A phenylalanine on one strand of the target lies in the middle of this binding site, where all three loops of a nanobody converge on it. The target is a RelE/ParE family toxin from a type II toxin-antitoxin system of Synergistota. Every structure and every effect on binding described here comes from a prediction model, with no laboratory measurement behind it.

The target sequence: MVNQGHQSIPSWIVVFSDETVLQEFNSIPIDLQASLTHVIEMIQDLGLTAVGMPYVKHVEEELWELRARAKSGIARGLYVTRSGRRVFILRVIHKKTQKLRRSDIDIARERARRVPG

The starting nanobody: DVQLVESGGGLVQAGGSLRVSCAASGRGFVIVAMGWFRQAPGKEREFVAAILLVPDRTYYADSVKGRFTISRDSAKNTVYLQMNSLKPEDTAVYYCAANEAFISKSRLKPSQYDYWGQGTQVTVSS

Predicted complex (target, then binder):
């Protein structure tokens, strides 16, 4: 008998690494805020491992991105994971292009140094 | 850690108004939600109102809708609950709560909040 899912499996926790990231999230178009919120809710409800492409994509080293689409384009949330099922969002971007800029990655990596763990 | 301090509780007559405040100090990560819960003797702690900062939205329990207003002063890092048309059944200890994890409207339960204040007593006399 497989005992799955109903006992003391804590929810995944998604947080913003600082207030600048919160401001970035609040500055993107409302439809993209809603779509990215949906992806965040899936992570917290189902776990990060149950959420895959097209919602998450590896960037480099420890850095990953959340992806959300809406009429206004694409939103990206650069993140790292830490022990204890924690996701730290380090940068939120709305861009018309599909490519991340090196500067976005560098900003996220610098912010990652300040998160615990 | 985040510390929450409530103030403004007291005794008020039915039909009256009262404003309670919750000041947040210290910081863990980013606070994305603050809310008010209340507990009357012998009852479970129940949701009253919440303000979410992602996106900026307010939520109210049906029992207080239209009578209570939650608001935030970001400059003072303080959340307020304006309580109008108070009824004896509003008598309770009012607790401020805050959370760093992302919260949607479907997660307005006490178990979803990491930080709690000590509470402030509100008593509504008939």
């Amino acid at each position: 008998m497989v005992n799955q899912g109903h006992q003391s499996i804590p929810s995944w926790i998604v947080v913003f690494s600082d207030e600048t990231v919160l401001q970035e999230f609040n500055s993107i178009p409302i439809d993209l805020q809603a779509s990215l919120t949906h992806v965040i809710e899936m992570i917290q409800d189902l776990g990060l491992t149950a959420v895959g492409m097209p919602y998450v994509k590896h960037v480099e080293e420890e850095l990953w991105e959340l992806r959300a689409r809406a009429k206004s384009g694409i939103a990206r949330g650069l993140y790292v994971t830490r022990s204890g099922r924690r996701v730290f969002i380090l940068r939120v971007i709305h861009k018309k292009t599909q490519k991340l800029r090196r500067s976005d990655i560098d900003i996220a990596r610098e912010r990652a140094r300040r998160v615990p763990g | 850690d985040v510390q929450l301090v409530e103030s403004g509780g007291g005794l008020v007559q039915a039909g009256g108004s009262l404003r309670v405040s919750c000041a947040a100090s210290g910081r863990g990560f980013v606070i994305v939600a603050m809310g008010w819960f209340r507990q009357a003797p012998g009852k479970e702690r129940e949701f009253v109102a919440a303000i979410l900062l992602v996106p900026d939205r307010t939520y109210y329990a049906d029992s207080v809708k239209g009578r209570f207003t939650i608001s935030r002063d970001s400059a003072k890092n303080t959340v307020y609950l304006q309580m109008n048309s108070l009824k004896p059944e509003d008598t309770a200890v009012y607790y401020c709560a805050a959370n760093e994890a992302f919260i949607s409207k479907s997660r307005l339960k006490p178990s979803q909040y990491d930080y709690w204040g000590q509470g402030t007593q509100v008593t509504v006399s008939s």

Numbering runs sequentially along each chain, without an antibody scheme, and the central residue is target Phe16. The binder reaches it with Val30 and Val32 from CDR1, Val54 from CDR2 and Phe102 from CDR3. Each candidate is made from and compared with the reference, the best design so far, and its edits carry forward only if it becomes the new reference.

The first candidate carries p.Phe102Gly. Binder Phe102 rests against target Phe16, Thr37 and Ile40, with backbone hydrogen bonds to target Val14 and Gln44. The candidate scores far below the reference, and it cannot be placed on the target with confidence. Glycine could in principle keep the backbone bonds, so the likely causes are the missing ring and a floppier loop.

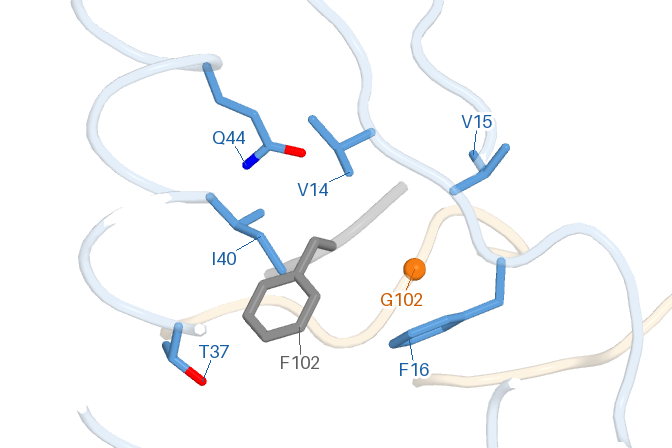
The p.Phe102Gly edit laid onto the reference pose near target Val14, Phe16, Thr37 and Ile40, with the old residue gray, the new one orange and the target blue. The close-ups each come from a single predicted structure, whose polar contacts are dashed; the description keeps to bonds found in a majority of the models.

Further along CDR3, p.Arg107Gly removes a long, charged side chain that has no steady contact with the target. The result is about level with the reference. Glycine makes no steady contact either, and elsewhere binder Val54 loses its contact with target Leu22. In this setting, neither loss appears to matter much.

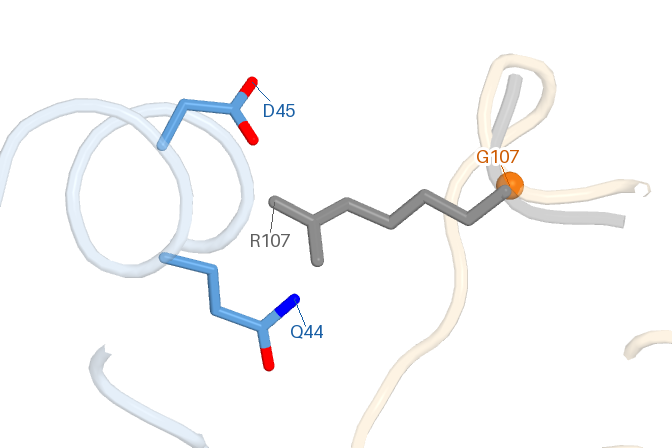
The p.Arg107Gly edit, with target Gln44 and Asp45.

Binder Ala101, also in CDR3, sits against target Ile13, and p.Ala101Ser adds a hydroxyl to it. The modelled interface holds steady. Serine only grazes target Ile13, Val14, Val15 and Gln44, which suggests that another small residue fits here without adding anything useful.

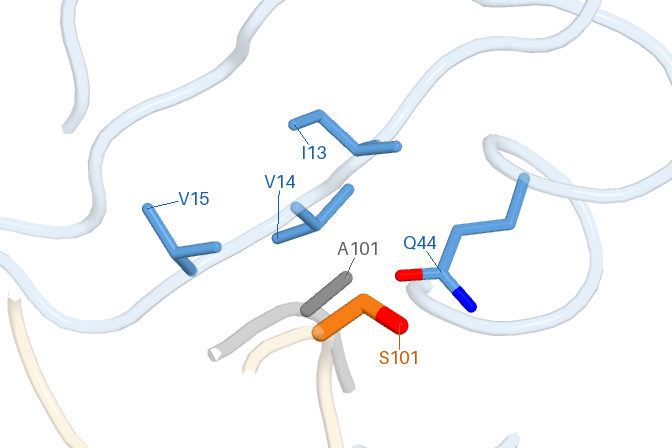
The p.Ala101Ser edit beside target Ile13, Val14, Val15 and Gln44.

The next candidate combines p.Val30Arg, p.Ala101Leu and p.Phe102Tyr. Binder Val30 touches target Phe16, Asp18 and Glu19, while the two CDR3 residues cover target Ile13 and the patch around Phe16. The modelled interface deteriorates sharply, and no reliable placement emerges. All three edits enlarge a contacting side chain, so crowding is plausible, but the blame cannot be assigned to any one of them.

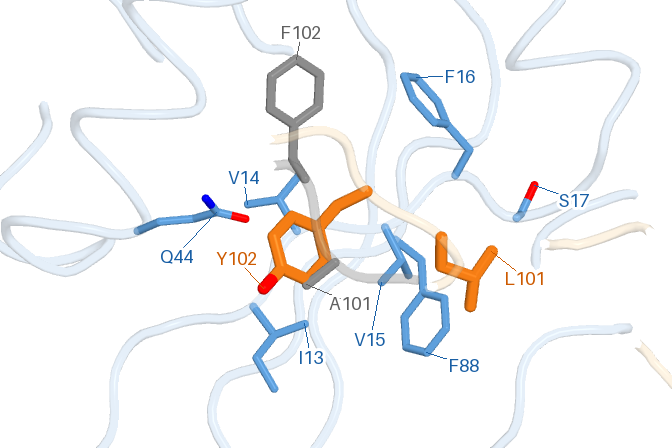
The p.Phe102Tyr and p.Ala101Leu edits laid onto the reference pose, near target Ile13, Val14, Phe16 and Gln44.

Taken alone, p.Ala101Leu swaps the methyl group next to target Ile13 for a larger, branched side chain. This candidate scores below the reference, and its position on the target is uncertain. Leucine probably needs more room than is available where the neighboring binder residue pairs its backbone with target Val14. The drop is smaller than with the triple edit, so at least one of the other two seems to add harm there.

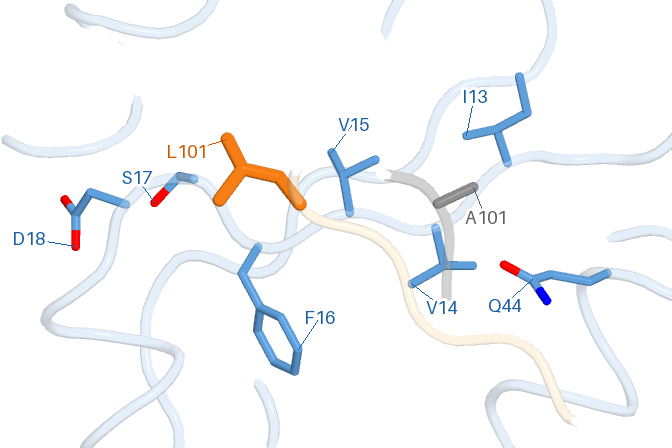
The p.Ala101Leu edit laid onto the reference pose, along target Ile13 through Asp18 and Gln44.

Another candidate joins p.Ala101Leu to p.Arg27Ser and p.Ser104Gln. Binder Ala101 meets target Ile13, Arg27 in CDR1 has no steady partner, and Ser104 in CDR3 touches target Glu41. The combination scores below the reference and yields no dependable pose. Leucine alone gives a similar decline, so little can be learned about its companions, except that they do not rescue it.

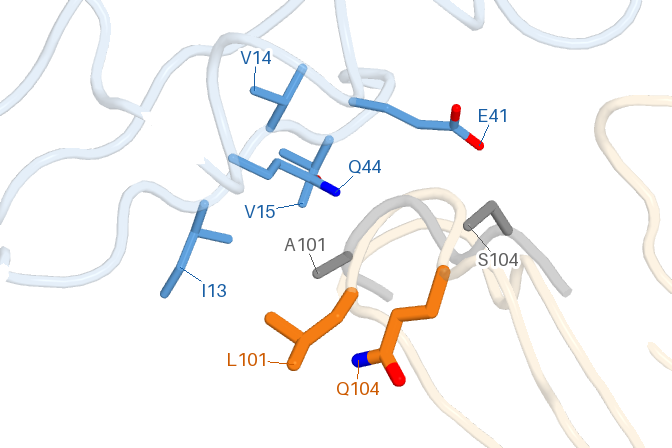
The p.Ala101Leu and p.Ser104Gln edits, with target Ile13, Val14, Glu41 and Gln44.

In CDR2, p.Leu53Lys puts a positive charge on a residue whose contact is a backbone hydrogen bond to target Asn26. The candidate scores about the same as the reference and is set aside. Lysine keeps that bond, leans on target Leu22 and forms a salt bridge with target Glu19. The cost of ordering a flexible chain and stripping water from its charge may cancel the benefit.

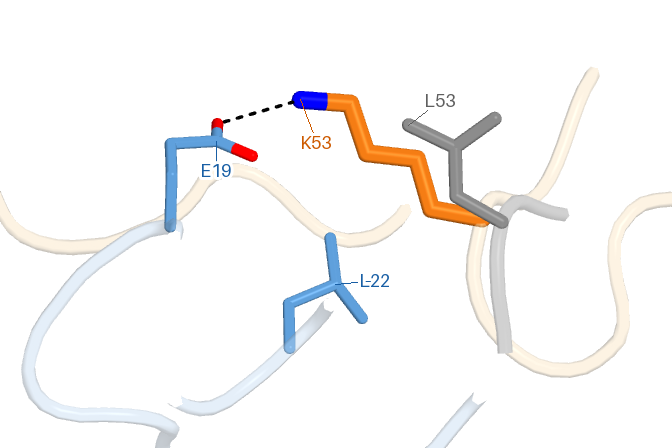
The p.Leu53Lys edit, with target Glu19 and Leu22.

With p.Ala101Pro, the binder alanine against target Ile13 becomes a residue whose side chain closes back onto the backbone. The modelled interface deteriorates badly, leaving no trustworthy pose to inspect. Proline restricts backbone angles and lacks an amide hydrogen, so it may distort the stretch of CDR3 that pairs with target Val14.

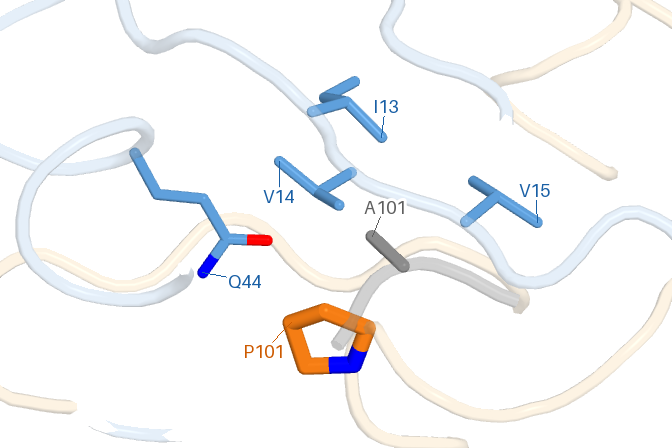
The p.Ala101Pro edit beside target Ile13, Val14, Val15 and Gln44.

The edits p.Ile31Leu, p.Val32Pro and p.Ser104Thr arrive together. Binder Ile31 has no steady target contact, whereas Val32 lies against target Phe16 and Ser104 against target Glu41. This set scores below the reference, with its placement unresolved. A proline that reshapes CDR1 beside the central ring is a reasonable suspect, though none of these edits is tested alone.

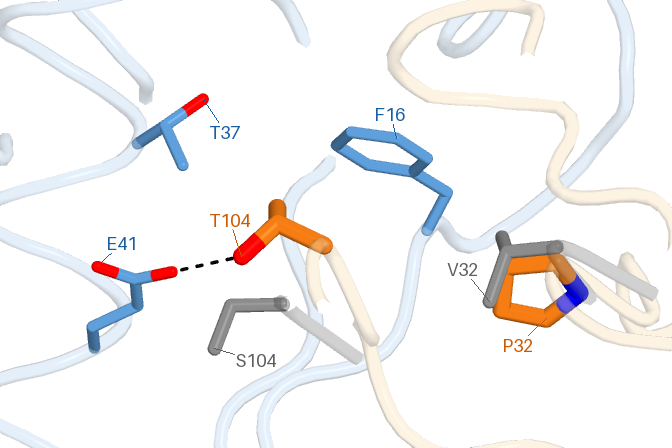
The p.Ser104Thr and p.Val32Pro edits, with target Phe16, Thr37 and Glu41.

Next come p.Val54Ile, p.Ala101Thr and p.Phe102Gly. Binder Val54 nestles among target Phe16, Leu22 and Phe25, Ala101 meets target Ile13, and Phe102 covers target Phe16, Thr37 and Ile40. The candidate lands far below the reference, without a confident placement. Losing the ring produces a large drop on its own, so the effects of isoleucine and threonine remain unknown.

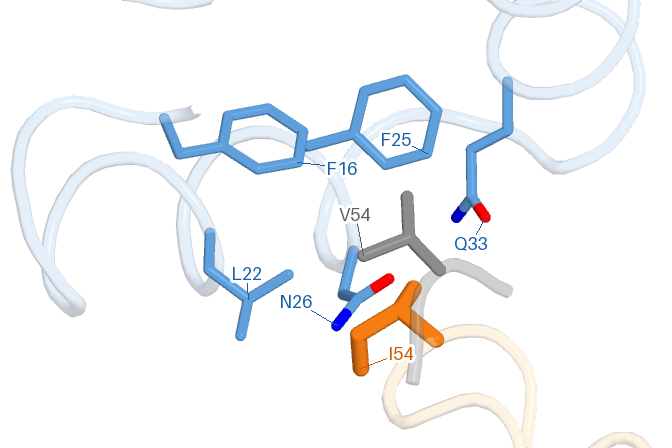
The p.Val54Ile edit laid onto the reference pose, among target Phe16, Leu22, Phe25, Asn26 and Gln33.

The edit p.Leu53Arg replaces the CDR2 leucine that has a backbone hydrogen bond to target Asn26. The modelled interface improves, and this candidate becomes the reference. Arginine forms a salt bridge with target Glu19 and lies along target Leu22, although the Asn26 bond is no longer seen. Lysine reaches the same two residues without a gain, so charge alone is not the explanation. Arginine's longer reach and flat guanidinium group may give it a better fit to the carboxylate.

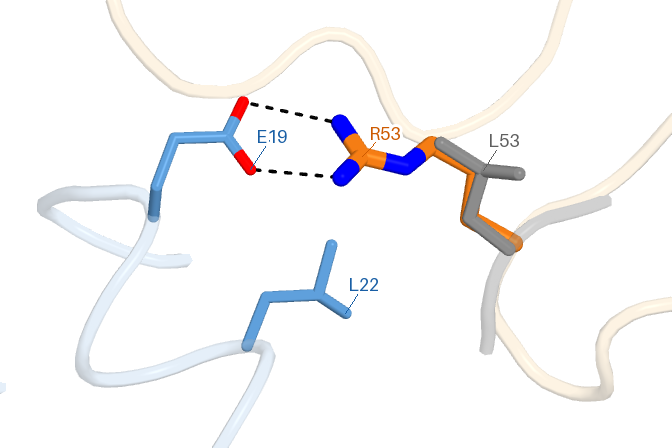
The p.Leu53Arg edit, with target Glu19 and Leu22.

Next door, p.Leu52Asn exchanges a hydrophobic residue with no steady target contact for a polar one. There is no appreciable change against the new reference. Asparagine finds no lasting partner either, consistent with a position that contributes little directly to the interface.

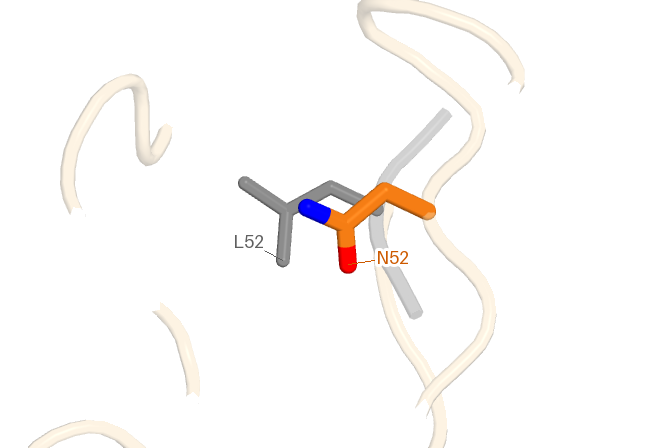
The p.Leu52Asn edit, with no target residue close enough to draw.

In the reference, binder Phe29 of CDR1 rests on target Phe88, Val115 and Pro116, and p.Phe29Ile takes away its ring. The two designs score about equally, so phenylalanine stays. Isoleucine holds none of those contacts steadily, which suggests that this patch adds little to predicted binding.

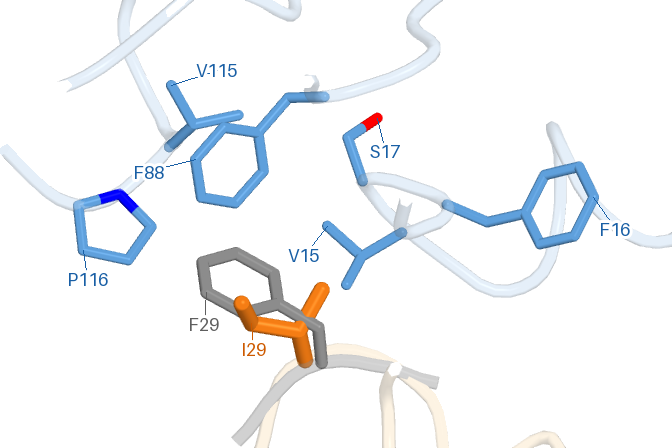
The p.Phe29Ile edit, with target residues including Phe88, Val115 and Pro116.

With p.Phe102Trp, a larger aromatic group replaces the binder ring that lies on target Phe16, Thr37 and Ile40. The modelled interface deteriorates. Tryptophan keeps these contacts and the backbone bonds to target Val14 and Gln44, and it also presses against target Val14 and Phe25. The contacts alone do not explain the decline, though the bulkier indole may fit only with some strain.

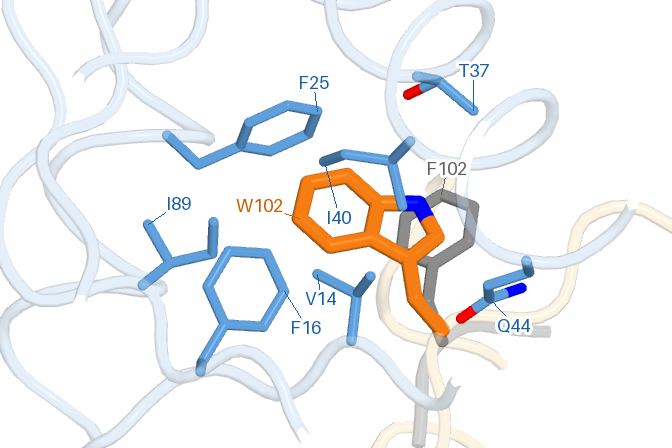
The p.Phe102Trp edit among target Val14, Phe16, Phe25, Thr37 and Ile40.

One candidate brings together p.Pro55Val in CDR2 with p.Asn99Arg and p.Leu108Tyr in CDR3. None of the old residues touches the target steadily. It scores far above the reference and takes its place, carrying all three edits forward. Binder Val55 merely brushes target Asn26 and Gln33, Arg99 skims target Ile13 and Gln44, and Tyr108 has no steady contact. Such light contacts do not account for so large a gain. The loops may settle into a more suitable shape, but no single edit can be credited.

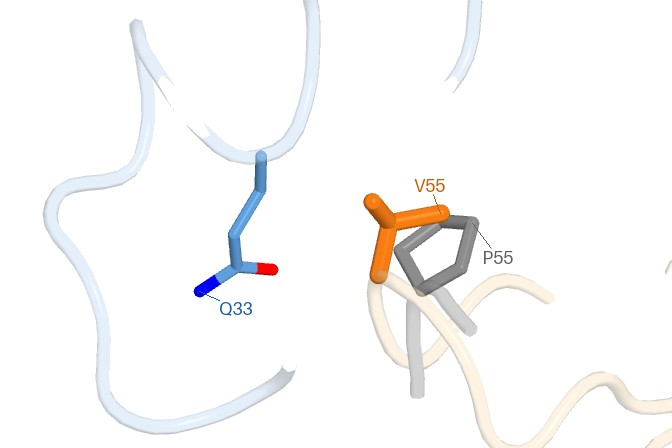
The p.Pro55Val edit, with target Gln33.

On this background, p.Arg107Gly is tried again, and the binder arginine still has no steady target contact. This time the modelled interface improves, making the candidate the new reference. Glycine has no steady contact either, so contacts offer no explanation. Because the same edit is neutral in the starting design, its value seems to depend on the edits adopted since, perhaps through the conformation of CDR3.

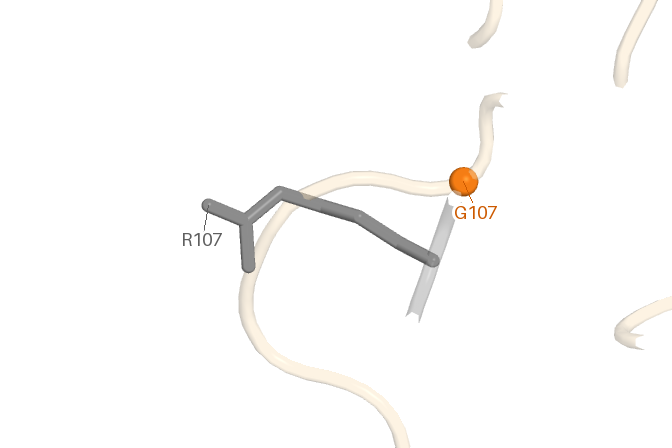
The p.Arg107Gly edit, with no target residue near enough to be shown.

Binder Val30 now fits against target Phe16, Asp18, Glu19 and Leu22, and p.Val30Tyr puts a phenol ring in its place. The candidate scores far below the reference. Tyrosine touches target Phe16, Ser17 and Asp18 but loses Glu19 and Leu22. It is probably too long for the recess that valine fills, a reading that also fits the earlier combination with arginine here.

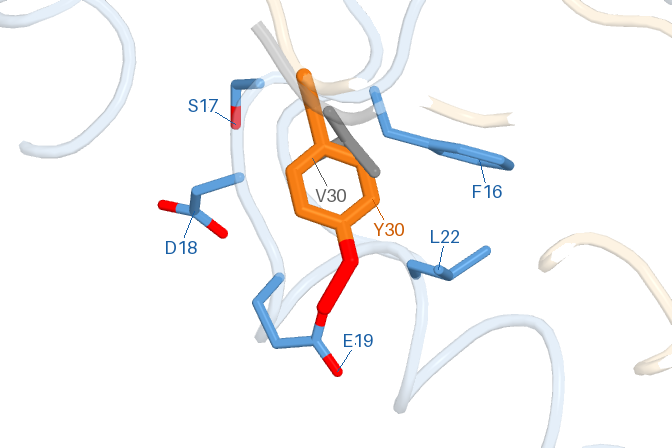
The p.Val30Tyr edit, with target Phe16, Ser17, Asp18, Glu19 and Leu22.

The edit p.Asp56Asn removes a negative charge from a CDR2 residue with no steady target partner. The modelled interface is essentially unchanged, and the reference stands. Asparagine makes only glancing contact with target Asn26, so the charge at this position seems to matter little.

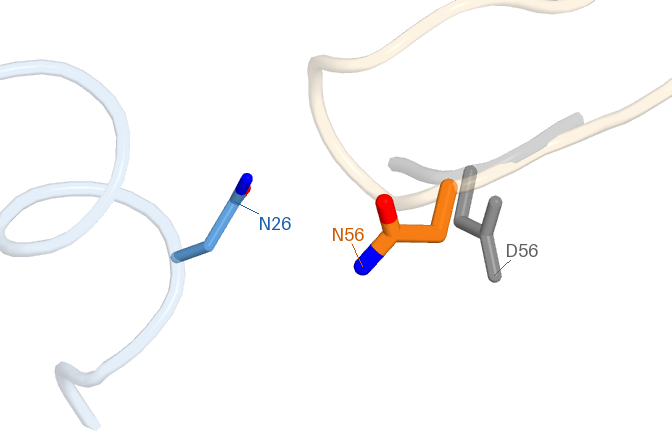
The p.Asp56Asn edit, with target Asn26.

The best design overall carries p.Leu53Arg, p.Pro55Val, p.Asn99Arg, p.Arg107Gly and p.Leu108Tyr. It scores far above the starting nanobody, and its interface is predicted with confidence.

Its sequence: DVQLVESGGGLVQAGGSLRVSCAASGRGFVIVAMGWFRQAPGKEREFVAAILRVVDRTYYADSVKGRFTISRDSAKNTVYLQMNSLKPEDTAVYYCAAREAFISKSGYKPSQYDYWGQGTQVTVSS

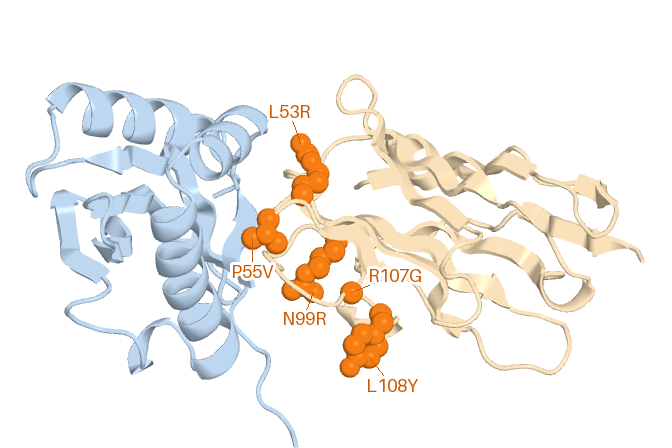
The whole final complex, with the target pale blue, the binder pale orange and the side chains that differ from the start as orange spheres.

Against this target, the predictions favor closely fitted hydrophobic side chains around Phe16. Binder position 102 does best with phenylalanine, which in the final model contacts target Val14, Phe16, Phe25, Thr37 and Ile40, with backbone bonds to Val14 and Gln44. Glycine there is very costly, and tryptophan also loses ground. Binder valines at 30, 32 and 54 complete the cluster, with the clearest case for a compact residue at 30. Position 101, beside target Ile13, favors something as small as alanine or serine.

Around that core, the predictions prefer arginine at binder position 53, facing target Glu19 and Leu22, where lysine brings no gain. Binder Ser104 hydrogen bonds to target Glu41 in the final model, although its importance is never tested alone, and binder Phe29 appears replaceable. Binder Val55, Arg99 and Tyr108 are favored as a group, with Gly107 helping in their company, despite little or no direct contact. The edits to avoid are tyrosine at 30, leucine or proline at 101, removal or enlargement of the ring at 102 and, less certainly, proline at 32.